# Shaping a nanobody against a COQ10 START domain protein

A lysine stood out among the hydrophobic side chains of a helical surface on the target, a coenzyme Q-binding protein COQ10 START domain-containing protein from Pseudomonadota. That surface and the nearby loops and strands formed the site for a nanobody binder.

Target sequence: MDKEIKFSKVLNVSQKKAFEVVSNFEKYKEFIPGCKNSSLIERKHSVEVGCLEFNILGKEYYIESKNILSEDSIEINQIKGPFENFKGTWMVKKENDDSCKIDFHASFRLPFLLNALTPQPLIDKFSNVVIDSFIKRVI

Starting nanobody: QVQLQESGGGLVQAGGSLRLSCAVSGITYIIDMFYWYRQAPGKQRELVAIIAEDGITYYADSAKGRFTISRDNTKNTVYLQMDNLKPEDTAVYYCNAVYLFDEYWGQGTQVTVSS

Structure prediction before any mutation:
Amino acid sequence: MDKEIKFSKVLNVSQKKAFEVVSNFEKYKEFIPGCKNSSLIERKHSVEVGCLEFNILGKEYYIESKNILSEDSIEINQIKGPFENFKGTWMVKKENDDSCKIDFHASFRLPFLLNALTPQPLIDKFSNVVIDSFIKRVI
Amino acid sequence: QVQLQESGGGLVQAGGSLRLSCAVSGITYIIDMFYWYRQAPGKQRELVAIIAEDGITYYADSAKGRFTISRDNTKNTVYLQMDNLKPEDTAVYYCNAVYLFDEYWGQGTQVTVSS
Repeated sequence: MDKEIKFSKVLNVSQKKAFEVVSNFEKYKEFIPGCKNSSLIERKHSVEVGCLEFNILGKEYYIESKNILSEDSIEINQIKGPFENFKGTWMVKKENDDSCKIDFHASFRLPFLLNALTPQPLIDKFSNVVIDSFIKRVI
Repeated sequence: QVQLQESGGGLVQAGGSLRLSCAVSGITYIIDMFYWYRQAPGKQRELVAIIAEDGITYYADSAKGRFTISRDNTKNTVYLQMDNLKPEDTAVYYCNAVYLFDEYWGQGTQVTVSS
């Protein structure tokens, strides 16, 4: 059973500022709860390869992702990690000069043991904490 | 400041029962997941049972049918009822409590099952 995260919110900050925060994954270890390390492996034009180390539900995970960036979007694809079929997308659209709409969507399957024990409401609880950390960093 | 206090271990004859408890103090929230692990001498630590906040459980094969995990959310306490104990259940049993991205471990309690 795949788990899903969907988030949409209008923020009273510029699109540029919000996009700089969500796209700068090297800084995630500074503000994202559970993130022990965040590093860039390679950056070439609009493509970044990076790694993250997380503690989630008592287990440590190492994740490598290939991120494809545009001016208002980030496509996140797992290269190496615990999920079988992770897909993630940030969209940060300008509303006016001082506001933007942030959308995040992800779908994934947890490792077998955790997937059965982690219902969607718990996923939502985790994602709300992480998303709140992004919002606090932006504003 | 968060502390886990395990209790209920000891020496018991084969076929007997023990009830382990693990109480979490120093927090104001309800623990998301409680885990019981055990580690026998010379063996790797192994999972015994899991209980989520909503009461959904998982048991390792070695525990199914004999052990029962339960929790009291008003006390932030998890229990492991162990019935029909066997000498191979002898181990140090560890409580692991997880809230979101934070995890806490107890010191372990010795369970010894004599034949």

All structures were computed, and each outcome came from comparing predicted interfaces, with nothing measured. Residues are numbered sequentially along each chain, not by an antibody scheme.

At the start, binder D32 in CDR1 formed a salt bridge with that lysine, target K125, and binder Y35 hydrogen-bonded to the backbone of target L57. In CDR2, I50 and Y58 rested against target L117 and L113 respectively. In CDR3, F101 lay among target P33, G34, I56, F126 and V130.

1. With V to A at position 98 and L to M at position 100, both in CDR3, the modelled interface improved. Binder A98 still touched target L57. M100 kept the leucine's contacts with target K125 and F126, reached V129 and formed a backbone-to-backbone hydrogen bond with L57. Binder Y35 and framework Y37 also engaged target K59, while D32 lost target L122. A flexible methionine near a smaller residue may have let the loop settle closer. This mutant became the current lead.

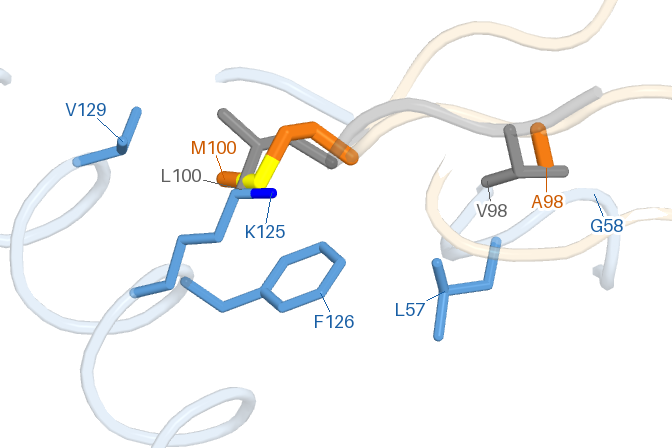
V to A at position 98 and L to M at position 100, with old side chains gray, new ones orange, and target residues, including L57, F126 and V129, blue. Dashes in these pictures mark polar contacts in a single prediction; the text counts only contacts that most of the models share.

2. Changing A to M at position 98 and E to T at position 103 made the modelled interface deteriorate sharply. In the current lead, A98 met target L57 and E103 met G58, but the mutant could not be placed reliably. Methionine may have crowded the target loop, although neither edit was tested alone.

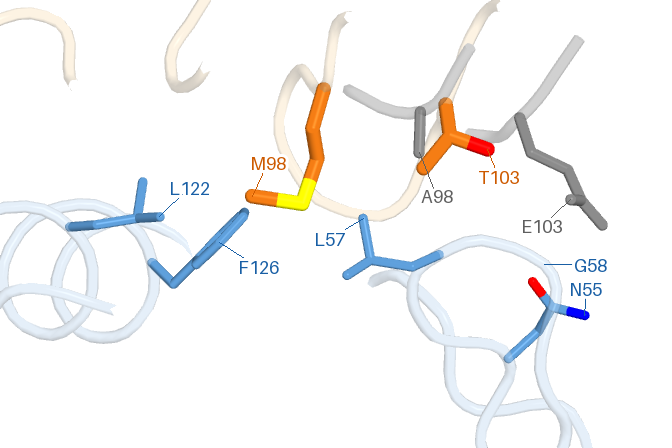
A to M at position 98 and E to T at position 103, near target L57 and G58.

3. D to E at position 32 and I to A at position 56 improved the modelled interface. Binder E32 kept the salt bridge to target K125 and added contact with L122, while binder Y99 gained a hydrogen bond to K125. Position 56 in CDR2 only grazed target A116 and L117, before and after. The longer acid plausibly suited the lysine's surroundings better. Both edits were carried forward.

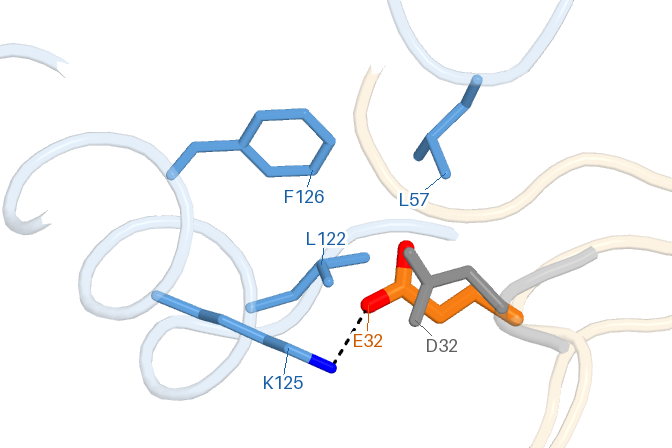
D to E at position 32, with target L57, L122 and K125.

4. After A to F at position 52 and F to Y at position 101, the modelled interface deteriorated greatly, leaving no dependable pose. Binder F101 had nestled against target P33, G34, I56, F126 and V129, a nonpolar pocket where a hydroxyl could be costly to bury. Added bulk at position 52, previously just brushing target L117, could also have contributed.

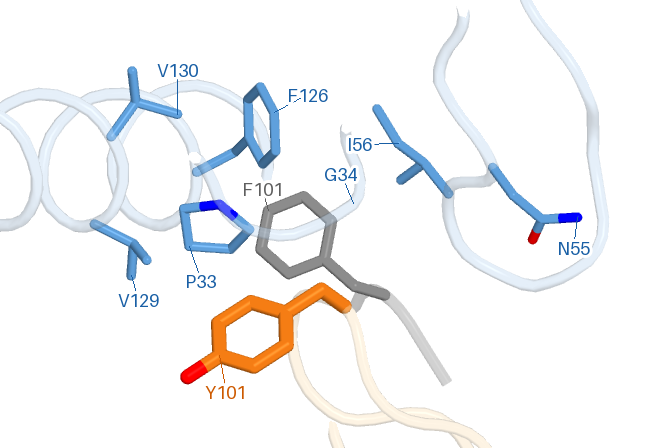
F to Y at position 101, among target P33, G34, I56 and F126.

5. The mutant with Y to R at position 58 and F to W at position 101 showed a large deterioration. Its placement was too uncertain to assign contacts. Tryptophan may have been too big for the phenylalanine's pocket, and arginine put a charge where binder Y58 had covered hydrophobic target L113.

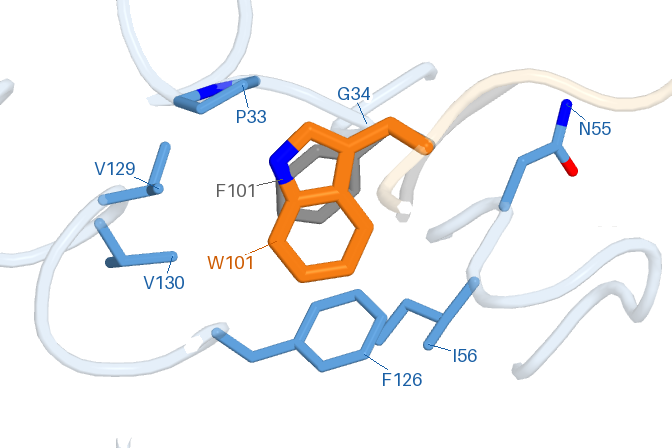
F to W at position 101, overlaid on the earlier pose beside target P33, I56 and F126.

6. E to D at position 32, M to I at position 33 and E to S at position 103 left the modelled interface essentially unchanged. Binder D32 held the salt bridge but lost target L122, I33 lost target L117, and S103 only skimmed target G58. The hydrogen bond from binder Y99 to target K125 also disappeared. These losses were apparently minor or offset, and the current lead stayed.

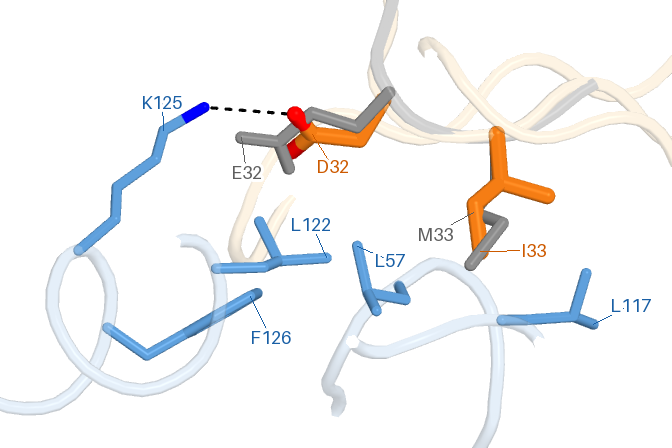
E to D at position 32 and M to I at position 33, with target L57, L117, L122 and K125.

7. Combining I to H at position 50, Y to Q at position 58 and F to Y at position 101 caused a severe deterioration. No trustworthy arrangement emerged. The old side chains had covered target L117, L113 and the pocket beside F126, so making all three more polar probably matched these greasy surfaces poorly.

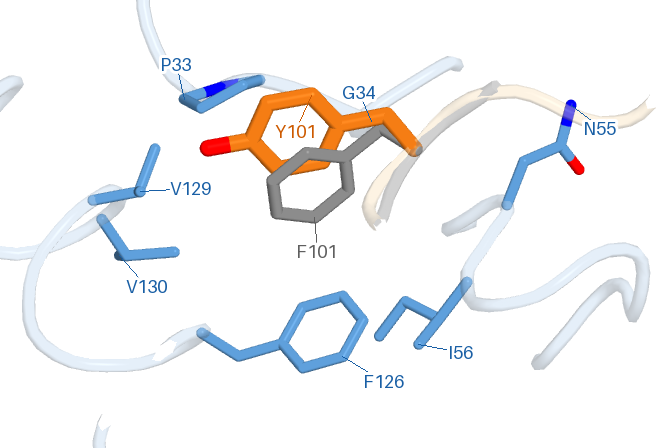
F to Y at position 101, superimposed on the earlier pose near target G34, I56 and F126.

8. With E to D at position 32, M to L at position 33 and D to G at position 54, the modelled interface deteriorated markedly. As in mutant 6, the edited CDR1 residues lost target L122 and L117, and binder Y99 lost its hydrogen bond. Position 54 gave up only a faint touch on target P119. The contacts therefore did not explain why this mutant fared so much worse, though glycine might have loosened CDR2.

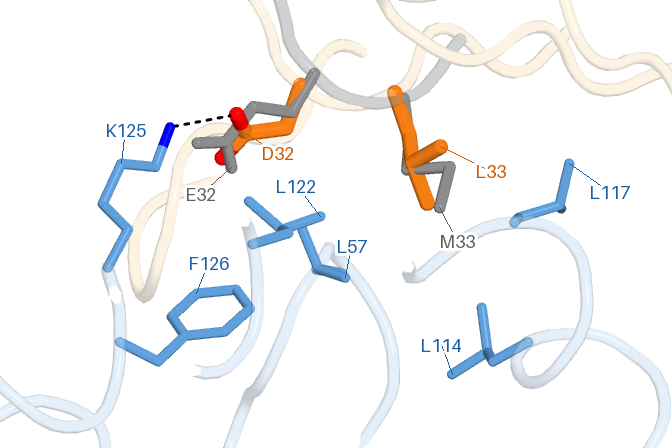
E to D at position 32 and M to L at position 33, with target L57, L117 and K125.

9. Y to L at position 35, D to S at position 54 and A to I at position 56 brought a steep deterioration, with no reliable pose. Binder Y35 had hydrogen-bonded to the backbone of target L57 and leaned on K59, whereas the other two positions hardly reached the target. Leucine's side chain cannot form that bond, making it the likeliest cause.

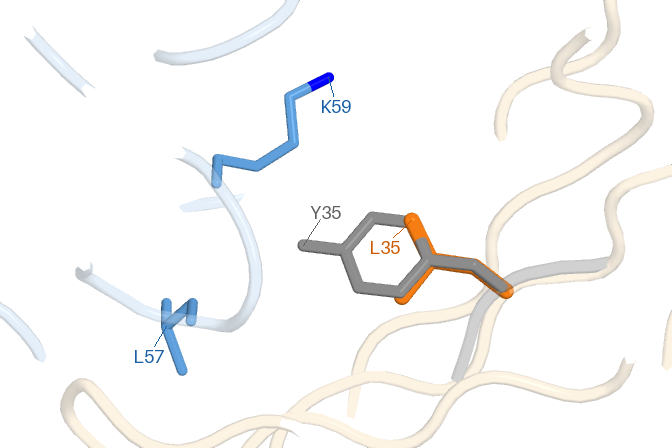
Y to L at position 35, laid onto the earlier pose beside target L57 and K59.

10. Following Y to F at position 29, T to S at position 57 and E to S at position 103, the modelled interface improved. The contacts offered little explanation. Binder position 29 had no consistent partner in either form, position 57 still just grazed target L117, and position 103 eased away from target G58. All three edits entered the current lead.

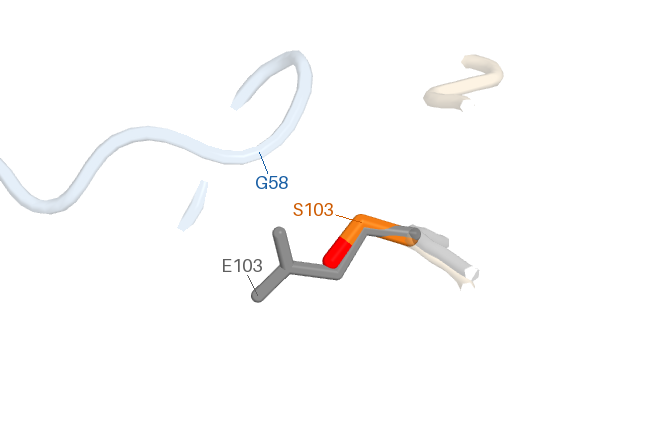
E to S at position 103, beside target G58.

11. A to D at position 52 with F to R at position 101 made the modelled interface deteriorate drastically. The nanobody's position became uncertain. Both edits put charges by nonpolar surfaces, one near target L117 and one in the pocket lined by target I56 and F126, where shedding water would probably go uncompensated.

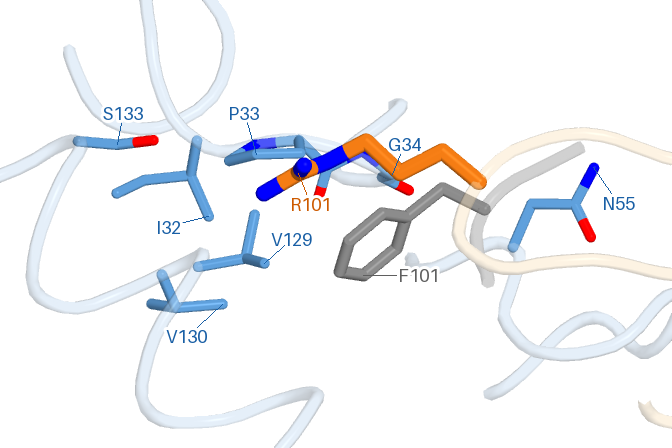
F to R at position 101, overlaid on the earlier pose near target P33, G34 and V129.

12. M to F at position 33 and M to L at position 100 produced a large deterioration. Binder F33 pressed more fully against target L57 and L117 than methionine had. L100 kept the backbone hydrogen bond but no longer reached target V129, and binder Y99 lost its bond to K125. This fitted the value of methionine's reach suggested by mutant 1, although the new ring could also have disturbed the fit.

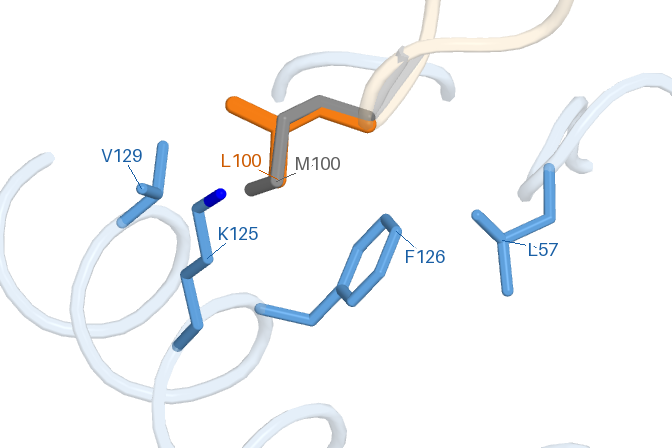
M to L at position 100, with target L57, K125, F126 and V129.

13. With A to F at position 56, Y to V at position 58 and A to V at position 98, the modelled interface deteriorated badly and no credible pose remained. Valine may have been too short to replace binder Y58 against target L113, while phenylalanine may have crowded target A116 and L117. Binder V98 had been accommodated against target L57 in the starting design.

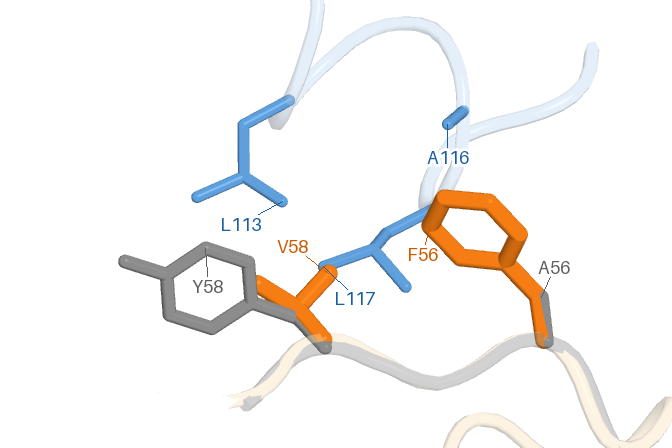
A to F at position 56 and Y to V at position 58, set on the earlier pose by target L113, A116 and L117.

14. A to K at position 52, S to R at position 57 and F to Y at position 101 led to a major deterioration, without a dependable placement. Two long, charged side chains replaced small ones bordering target L117. Tyrosine again may have suited the nonpolar pocket poorly, but its effect was never isolated.

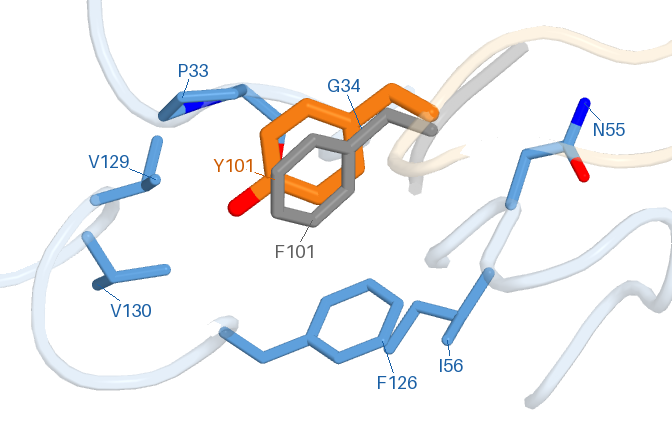
F to Y at position 101, placed on the earlier pose among target P33, I56, F126 and V129.

15. After E to D at position 32, A to V at position 98 and Y to R at position 99, the modelled interface deteriorated strongly. Binder D32 retained the salt bridge and touched target L122, and V98 added target G58, but F101 lost target V129. R99 replaced the tyrosine's packing and hydrogen bond with a positive charge near target K125, so repulsion was a plausible cause.

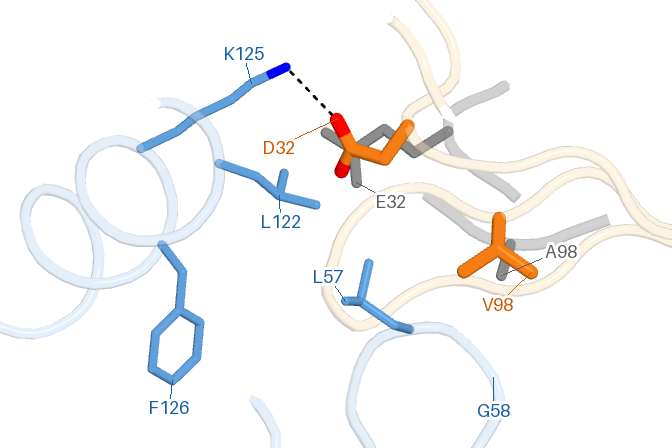
E to D at position 32 and A to V at position 98, with target L57, G58, L122 and K125.

Mutant 10, which also carried the edits of mutants 1 and 3, was the best design overall. Its modelled interface was far better than the starting one and was predicted with moderate confidence.

Final nanobody: QVQLQESGGGLVQAGGSLRLSCAVSGITFIIEMFYWYRQAPGKQRELVAIIAEDGASYYADSAKGRFTISRDNTKNTVYLQMDNLKPEDTAVYYCNAAYMFDSYWGQGTQVTVSS

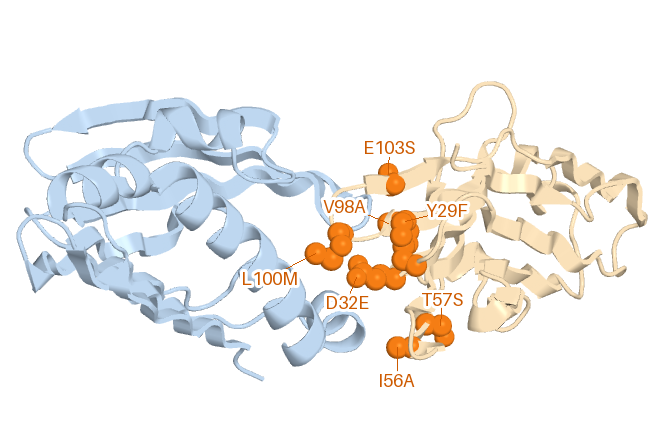
The final complex, with the target pale blue, the binder pale orange and side chains that differ from the start as orange spheres.

The predictions favored a hydrophobic CDR3 core: phenylalanine at binder position 101 in the pocket by target I56 and F126, methionine at 100 reaching target V129, and a small alanine at 98 against target L57. Target K125 was best served by binder E32 and Y99, the target L57 backbone and K59 by binder Y35 and Y37, and target L117 and L113 by binder I50 and Y58. Although edits always came in groups, the predictions argued against larger or more polar residues at binder position 101, bulk at 98, positive charge at 99, bulk or charge at 52, and loss of the tyrosines at 35 and 58.